# Fitting a minibinder to a Kingella META domain protein

An exposed β-strand beside a hydrophobic patch poses a double chemical problem. A binder has to replace the water around the strand's backbone with well-aligned hydrogen bonds, while also covering nonpolar side chains without stranding the charges around them. The site on this META domain protein from Kingella was of that kind, with a helix running alongside, and the binder was a 69-residue miniprotein. All structures and binding changes described here are computational predictions, not experimental observations.

Target sequence: MLTKTMTLFSATLLLAACNSTAQSKPATPAQAAPAVQSAAPASIHQVWHLTELSGFKGDIPANAKMDWTKLPNSYAYMGCNHMNFHAQATSGSLKLGEMTSTIMLCENNQLEDAFTAAMKRVSRYEINGQTLILRGKNGVQIKFAPAQ

Starting binder: GKIEEFDDEIEVEDDDEIYYADVHASVYEEDGKRYAEVESVRVYDEDGNEVELNPFRSAADLRNLRGLQ

Predicted complex (target, then binder):
């Protein structure tokens, strides 16, 4: 009973909580996010389902994907055209080159257009757990999860 | 199936610099509809040197090739 609770301050009782101290922090969260360097992240050589894209707020269909199983040959489909391009992914640096693609008109090109605009700015990649993240100028990001 | 092949050159601007992309494409027809497939793109600077450019900087210009649908 606490002497602690009588902390003379009007602050009150509850103090106590018991053990106010306790809650201080377990903020050991620091170690909760240790992973960046401690765990082996997912391989980049997978089929990646698009989950998030700077500049796009709509629903992302399940077939929106980027296939990195045959790097440096990369394939992407964002709802309309089939895009094949060279992607050199080395030590966090991403260099894109040589693209072939279909040229079709589709009723809804908004996701593909947003993807194209974001990919113009991308120059880096990282894996965070199971998430692939492409990053570039002005804070652009493109995030993927394993398609399987 | 494939009904035509062609070459074209388009101007691409990147960061206030101008590049030229030489494009090779095929045209296909299926069920009375035509579409194109870009088979290769090679990019050159104004001095004629081949360079590697992020291909998504030219992607919008590729959609304007010869007015293809």
């Amino acid at each position: 009973m606490l002497t602690k609770t009588m902390t003379l301050f009007s602050a009150t009782l509850l103090l106590a909580a018991c053990n106010s101290t306790a809650q201080s922090k377990p903020a050991t969260p620091a170690q909760a996010a240790p992973a960046v360097q401690s765990a082996a992240p997912a391989s980049i050589h997978q089929v990646w389902h698009l989950t998030e894209l700077s500049g796009f707020k709509g629903d992302i269909p399940a077939n929106a994907k980027m296939d990195w199983t045959k790097l440096p040959n990369s394939y992407a489909y964002m709802g309309c055209n089939h895009m094949n391009f060279h992607a050199q992914a080395t030590s966090g640096s991403l260099k894109l080159g040589e693209m072939t693609s279909t040229i079709m008109l589709c009723e809804n090109n908004q996701l593909e257009d947003a993807f194209t605009a974001a990919m113009k700015r991308v120059s880096r990649y990282e894996i965070n757990g199971q998430t692939l993240i492409l990053r570039g100028k002005n804070g652009v990001q493109i995030k993927f999860a394993p398609a399987q | 199936g494939k009904i035509e092949e062609f070459d074209d050159e388009i101007e691409v601007e990147d960061d206030d610099e101008i590049y030229y992309a030489d494009v090779h494409a095929s045209v296909y027809e299926e069920d009375g509809k035509r579409y194109a497939e870009v088979e290769s793109v090679r990019v050159y600077d104004e001095d004629g040197n081949e360079v590697e450019l992020n291909p998504f900087r030219s992607a919008a210009d590729l959609r304007n090739l010869r007015g293809l649908q």

In the starting complex, the binder's third strand paired with the target, Ala36 and Val38 making backbone hydrogen bonds to target Ile103 and Ser101. From the binder's helix, Phe56 reached into a patch that included target Phe85, Leu96, Met99, Phe115 and Met119. Binder Asp15, Glu52 and Arg63 formed salt bridges with target Lys137, Lys95 and Glu112, respectively.

Each mutant was made from the best design so far, the incumbent, and compared with it. All substitutions were in the binder.

## 1. Glu39Gln

Glu39Gln reduced predicted binding. Glu39, on the binder's third strand, had only grazed target Thr100, and the mutant could not be placed reliably on the target. Glutamine keeps roughly the shape of glutamate while dropping its charge, but so faint a contact did not explain the loss. The starting design remained the incumbent.

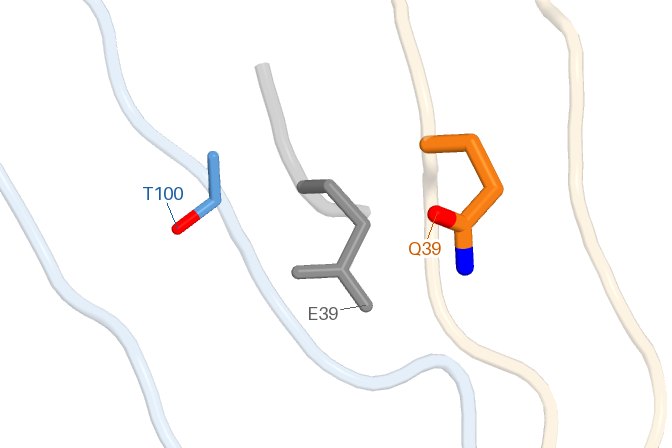
Glu39Gln near target Thr100, with the old side chain in gray, the new one in orange and the target's residues in blue. Each close-up shows one of several predicted models, with close polar atoms joined by dashes; only those that persist from model to model count as bonds in the text.

## 2. Pro55Ala and Gln69Tyr

With Pro55Ala and Gln69Tyr together, predicted binding was reduced, and the pair was dropped. Pro55, in the binder's helix, had rested against target Leu96, Gly97 and Met99, whereas the terminal Gln69 just brushed target Leu105. The mutant's pose was uncertain. Alanine offers less nonpolar surface and lacks proline's backbone restraint, which made it the likelier culprit, although neither change was tested alone.

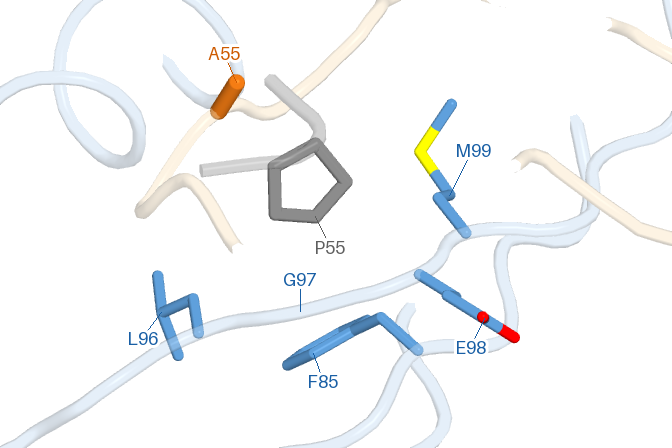
Pro55Ala with target Phe85, Leu96, Gly97, Glu98 and Met99.

## 3. Leu53His

Predicted binding was essentially unchanged by Leu53His. This loop leucine had made only glancing contact with target Leu96 and Gly97, so a more polar ring probably had little to disturb. That reading was tentative, since no dependable pose emerged for the mutant. The incumbent stayed.

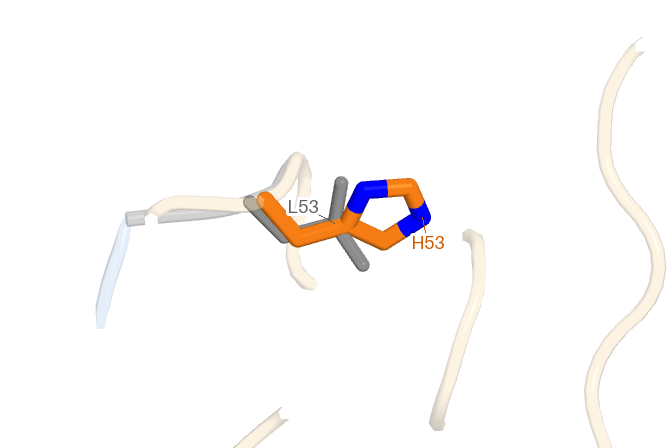
Leu53His, with no target residue near enough to be drawn.

## 4. Val41Tyr

Val41Tyr gave reduced predicted binding and was discarded. Val41 lay on the binder's third strand, just within reach of target Met99. The mutant had no well-defined position on the target. Tyrosine may have been too bulky for a place occupied by a compact, β-branched residue, but the contacts did not establish a clash.

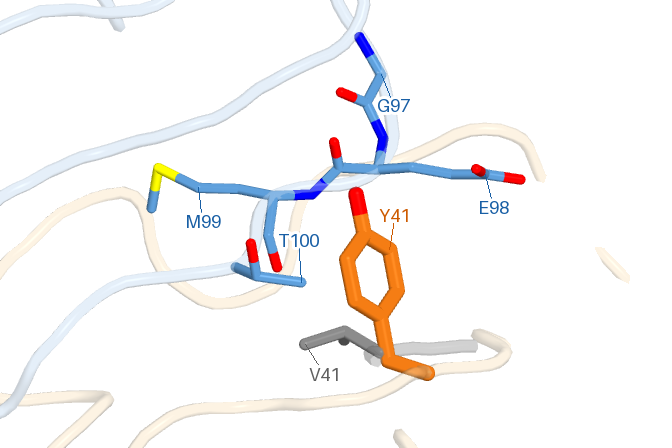
Val41Tyr, laid onto the earlier design's pose, with target Gly97, Glu98, Met99 and Thr100.

## 5. Asn54Ser and Leu62Arg

The combination of Asn54Ser and Leu62Arg reduced predicted binding, leaving the incumbent in place. Asn54, in the loop before the binder's helix, had leaned on target Leu96 and hydrogen-bonded to the backbone of target Met119. Leu62, in the helix, lightly touched target Met99 and Ile103. Serine might have been too short to keep the hydrogen bond, or arginine too polar for those neighbors. With two changes and an unresolved pose, the effects could not be separated.

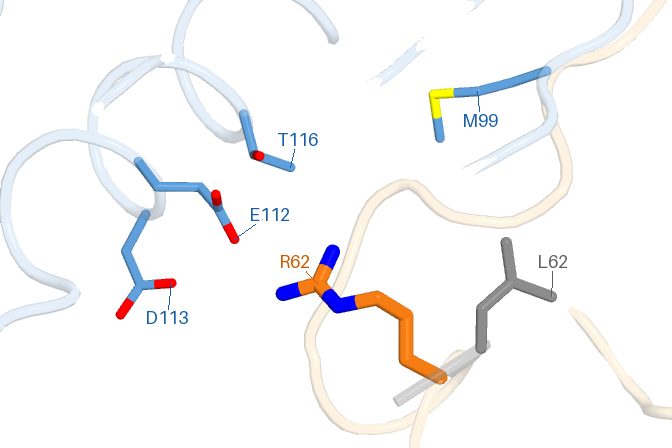
Leu62Arg, laid onto the earlier design's pose, with target Met99, Glu112, Asp113 and Thr116.

## 6. Asn54Glu

Predicted binding was reduced by Asn54Glu, which was not kept. The mutant could not be docked with any certainty. Asparagine's amide can donate a hydrogen bond to a backbone carbonyl, whereas glutamate is longer and, when charged, can only accept. Both replacements tried here were consistent with a need for the amide's reach and polarity next to target Met119.

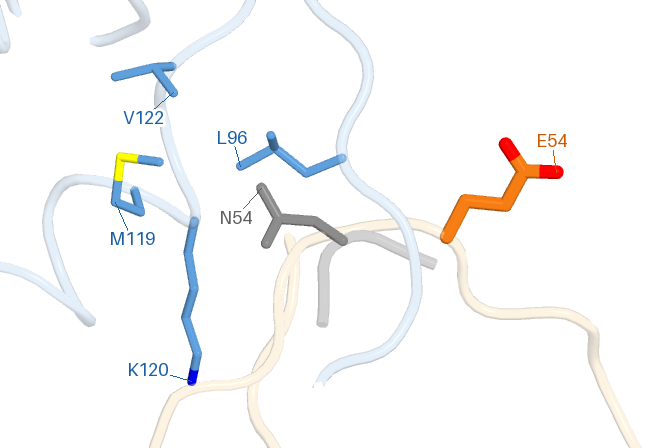
Asn54Glu with target Leu96, Met119, Lys120 and Val122.

## 7. Asp16Gly and Ala59Phe

Asp16Gly with Ala59Phe improved predicted binding, and this mutant became the incumbent. Position 16, in a binder loop, had no persistent contact with the target before or after. In the helix, Ala59 had scarcely reached target Met99 and Thr116, but Phe59 lay against both and extended to target Asn81, Met83 and Glu112.

The ring appeared to fill space that a methyl group had left empty, and methionine's flexible, polarizable side chain is a good partner for an aromatic. That was the more obvious source of the gain, though a contribution from Gly16 could not be excluded.

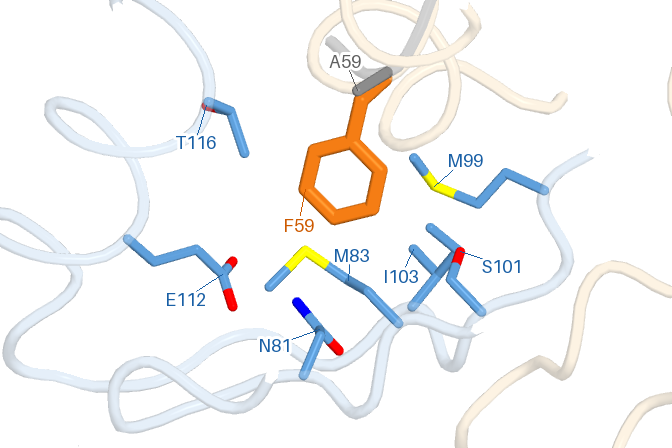
Ala59Phe with target Asn81, Met83, Met99, Ser101, Ile103, Glu112 and Thr116.

## 8. Glu39Lys

Predicted binding improved with Glu39Lys, which was carried forward. Like the glutamate, the lysine merely skimmed target Thr100, and binder Val38 lost its packing against target Ile103, so the contacts offered no explanation. A positive charge may have suited this acidic binder, or the target's nearby Glu98, but no salt bridge appeared. Removing the negative charge seemed insufficient by itself, since glutamine had reduced predicted binding, albeit in an earlier background.

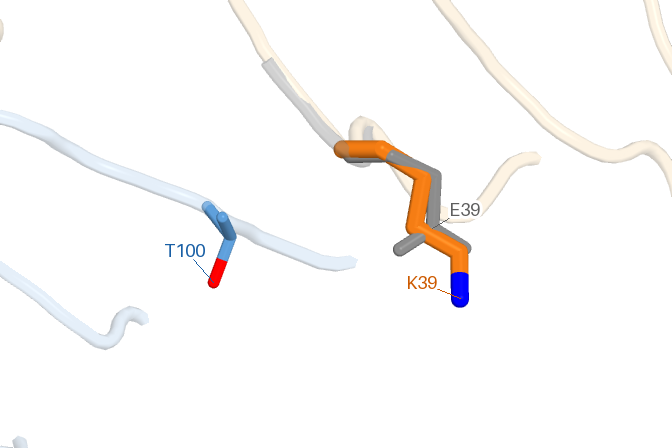
Glu39Lys beside target Thr100.

## 9. Tyr35Arg and Phe59Asn

Tyr35Arg and Phe59Asn together reduced predicted binding sharply, and the incumbent stood. Tyr35, on the binder's third strand, had covered target Thr102 and Met104. Phe59 had been settled among target Asn81, Met83, Met99, Ile103, Glu112 and Thr116. The mutant yielded no trustworthy pose. Exchanging both rings for strongly polar groups presumably sacrificed nonpolar burial, though each substitution's share was unknown.

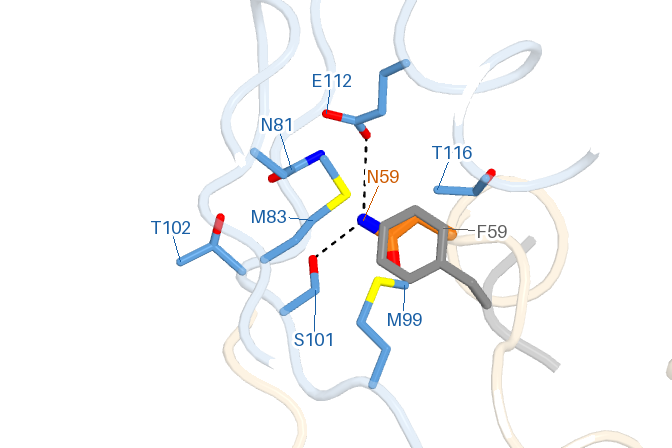
Phe59Asn with target Asn81, Met83, Met99, Ser101, Thr102, Glu112 and Thr116.

## 10. Tyr35Trp and Glu37Asn

Pairing Tyr35Trp with Glu37Asn improved predicted binding and produced a new incumbent. Both sat on the binder's third strand. Tyrosine had contacted target Thr102 and Met104, while tryptophan engaged only Met104. Asn37, like the glutamate before it, hardly touched target Ser101 and Thr102. The broader indole may have covered the methionine better, or shedding a negative charge may have helped, but the contacts did not account for the gain.

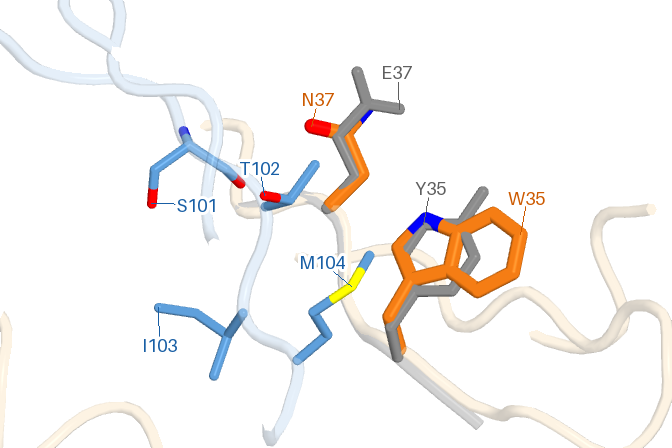
Tyr35Trp and Glu37Asn with target Ser101, Thr102, Ile103 and Met104.

## 11. Val38Ile

Val38Ile reduced predicted binding by a large margin and was rejected. The isoleucine kept this strand position's backbone hydrogen bond to target Ser101 and added packing against target Ile103. Binder Arg63 also gained contact with Ile103 and a salt bridge to target Glu112, while binder Phe59 lost touch with target Asn81.

One extra methylene may have crowded the junction of strand and helix and nudged Phe59, though the contacts alone hardly explained so large a loss. New contacts were no guarantee of a better design.

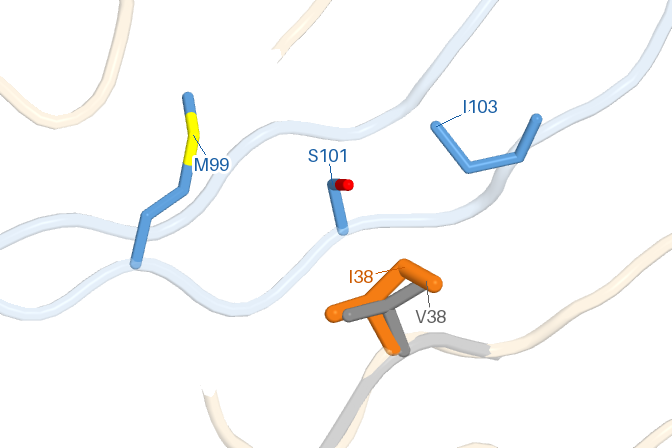
Val38Ile with target Met99, Ser101 and Ile103.

## 12. Arg63Phe and Asn64Lys

Predicted binding was greatly reduced by Arg63Phe with Asn64Lys, and neither was retained. In the incumbent, Arg63 reached from the binder's helix to lie against target Leu105 and form a salt bridge with target Asp113. Its neighbor Asn64 had no lasting target contact. The mutant's placement was unreliable. Suspicion fell on the loss of the salt bridge, although this pair alone could not clear the lysine.

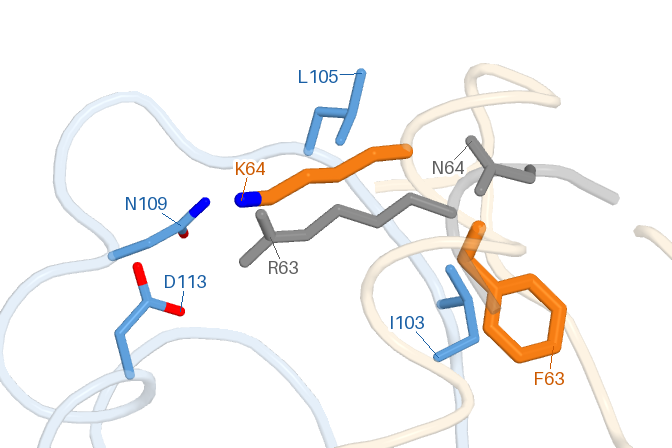
Arg63Phe and Asn64Lys, laid onto the earlier design's pose, with target Ile103, Leu105, Asn109 and Asp113.

## 13. Ala36Leu and Val38Tyr

Ala36Leu and Val38Tyr left predicted binding much reduced, so the incumbent was kept. The pose shifted, with the strand pairing slipping by two residues. Binder position 36 now hydrogen-bonded to the backbone of target Ser101 instead of Ile103. Position 38 moved from Ser101 to target Met99, against which the tyrosine also rested, and binder Arg34 took over at Ile103.

Binder Asp14 gained a salt bridge to target Arg121, but binder Trp35 left target Met104, and Phe59 lost target Asn81 and Ile103. The larger side chains probably could not fit in the original register, echoing the result with Ile38, though Leu36 was never tested separately.

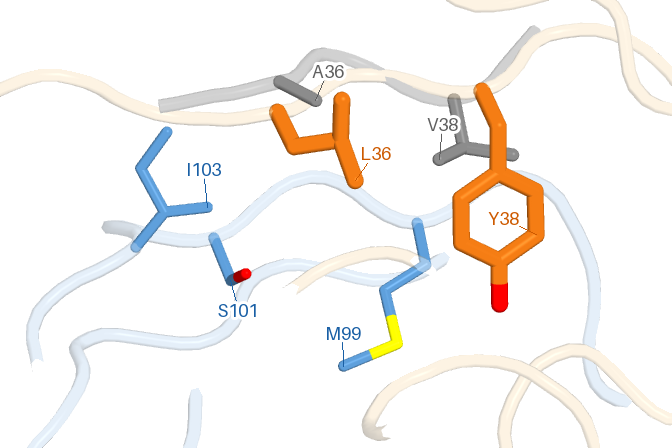
Ala36Leu and Val38Tyr, with the old binder laid onto the new pose, beside target Met99, Ser101 and Ile103.

## 14. Arg63Phe

On its own, Arg63Phe reduced predicted binding severely and was set aside. Again the pose was indeterminate, and Asn64Lys had evidently not been needed for a large loss. Arginine could lay its aliphatic stem against target Leu105 while offering its charged tip to target Asp113. Phenylalanine could imitate only the nonpolar part, which suggested that this acidic stretch of the target's helix favored a positive partner.

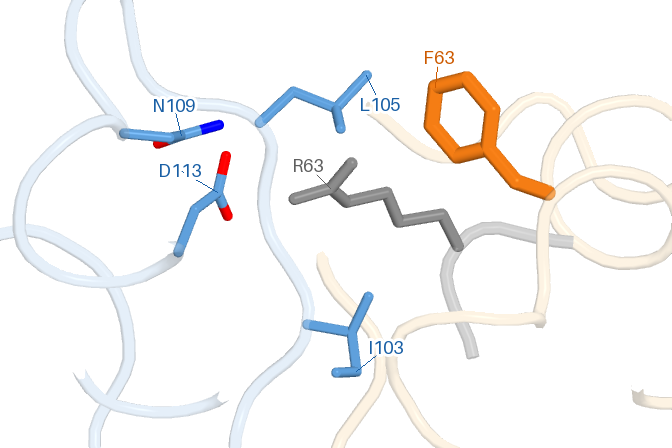
Arg63Phe, laid onto the earlier design's pose, with target Ile103, Leu105, Asn109 and Asp113.

## 15. Phe56Glu and Arg57Leu

With Phe56Glu and Arg57Leu, predicted binding was drastically reduced, and the incumbent held. Phe56 had nestled among target Phe85, Leu96, Met99, Phe115, Thr116, Met119 and Lys120. Next to it in the binder's helix, Arg57 had run alongside Lys120 and hydrogen-bonded to its backbone. No credible pose was found for the mutant. Burying a carboxylate in that greasy patch would be costly, and leucine has no side-chain hydrogen-bond donor, so either change could have contributed.

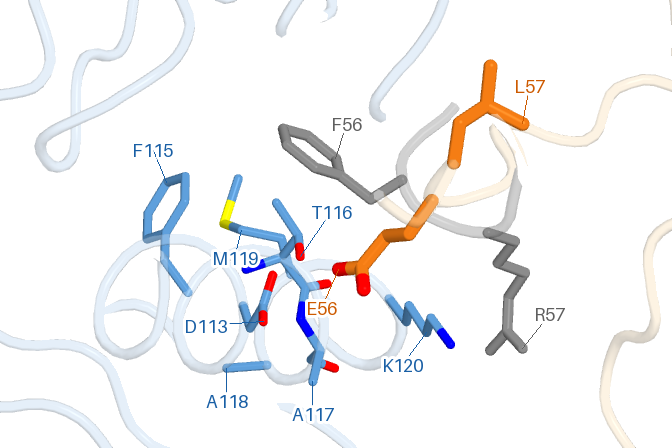
Phe56Glu and Arg57Leu, laid onto the earlier design's pose, with target Asp113, Phe115, Thr116, Ala117, Ala118, Met119 and Lys120.

## 16. Phe6Ile

Phe6Ile improved predicted binding, and the mutant replaced the incumbent. Neither side chain at this position, on the binder's first strand, made consistent contact with the target. The only interface change was that binder Asn54 lost a contact with target Lys120. Isoleucine favors β-strands and might have helped the binder's own fold, but the contacts left the improvement unexplained.

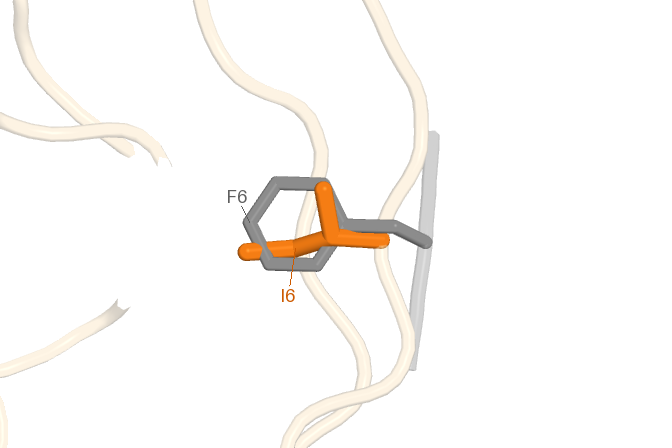
Phe6Ile, with no target residue lying close enough to be shown.

## The resulting design and the target's preferences

The best design overall carried Phe6Ile, Asp16Gly, Tyr35Trp, Glu37Asn, Glu39Lys and Ala59Phe. Its predicted binding was greatly improved over the start, and its interface was modelled with confidence.

Final binder: GKIEEIDDEIEVEDDGEIYYADVHASVYEEDGKRWANVKSVRVYDEDGNEVELNPFRSFADLRNLRGLQ

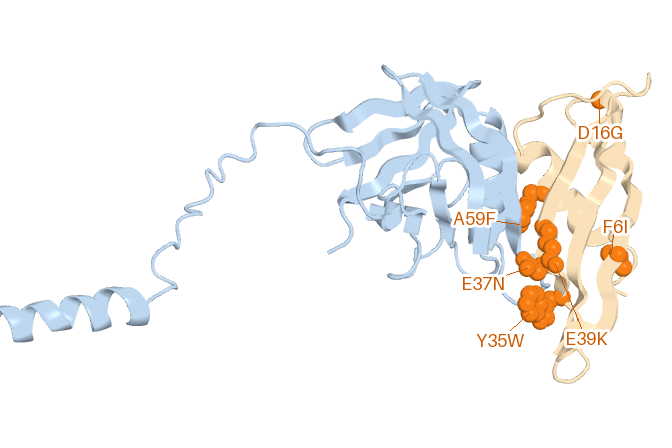
The whole final complex, with the target in pale blue, the binder in pale orange and the side chains that differ from the start as orange spheres.

The predictions favored a binder that paired with the target's strand through small residues, Ala36 and Val38, bonded to the backbone of target Ile103 and Ser101. Beside that pairing, they favored aromatic side chains over the target's methionines: Phe56 in the patch around Phe85, Met99 and Met119, Phe59 against Met83 and Met99, and Trp35 on Met104. Binder Pro55 covered target Leu96 and Gly97. Support for these choices came mostly from the modelled contacts and from paired substitutions.

At the rim, single substitutions supported an amide at binder position 54 for the backbone of target Met119, and an arginine at 63 for target Leu105 and Asp113. Binder Arg57 bonded to the backbone of target Lys120, despite lying near the like charge of Arg121, while binder Asp15 and Glu52 formed salt bridges with target Arg121 and Lys95. Lys39 and Ile6 were also favored, for reasons the interface did not reveal.

The predictions argued against extra bulk at binder positions 38 and 41, against replacing the interface aromatics with polar or charged residues, and against giving up the amide at 54 or the arginine at 63.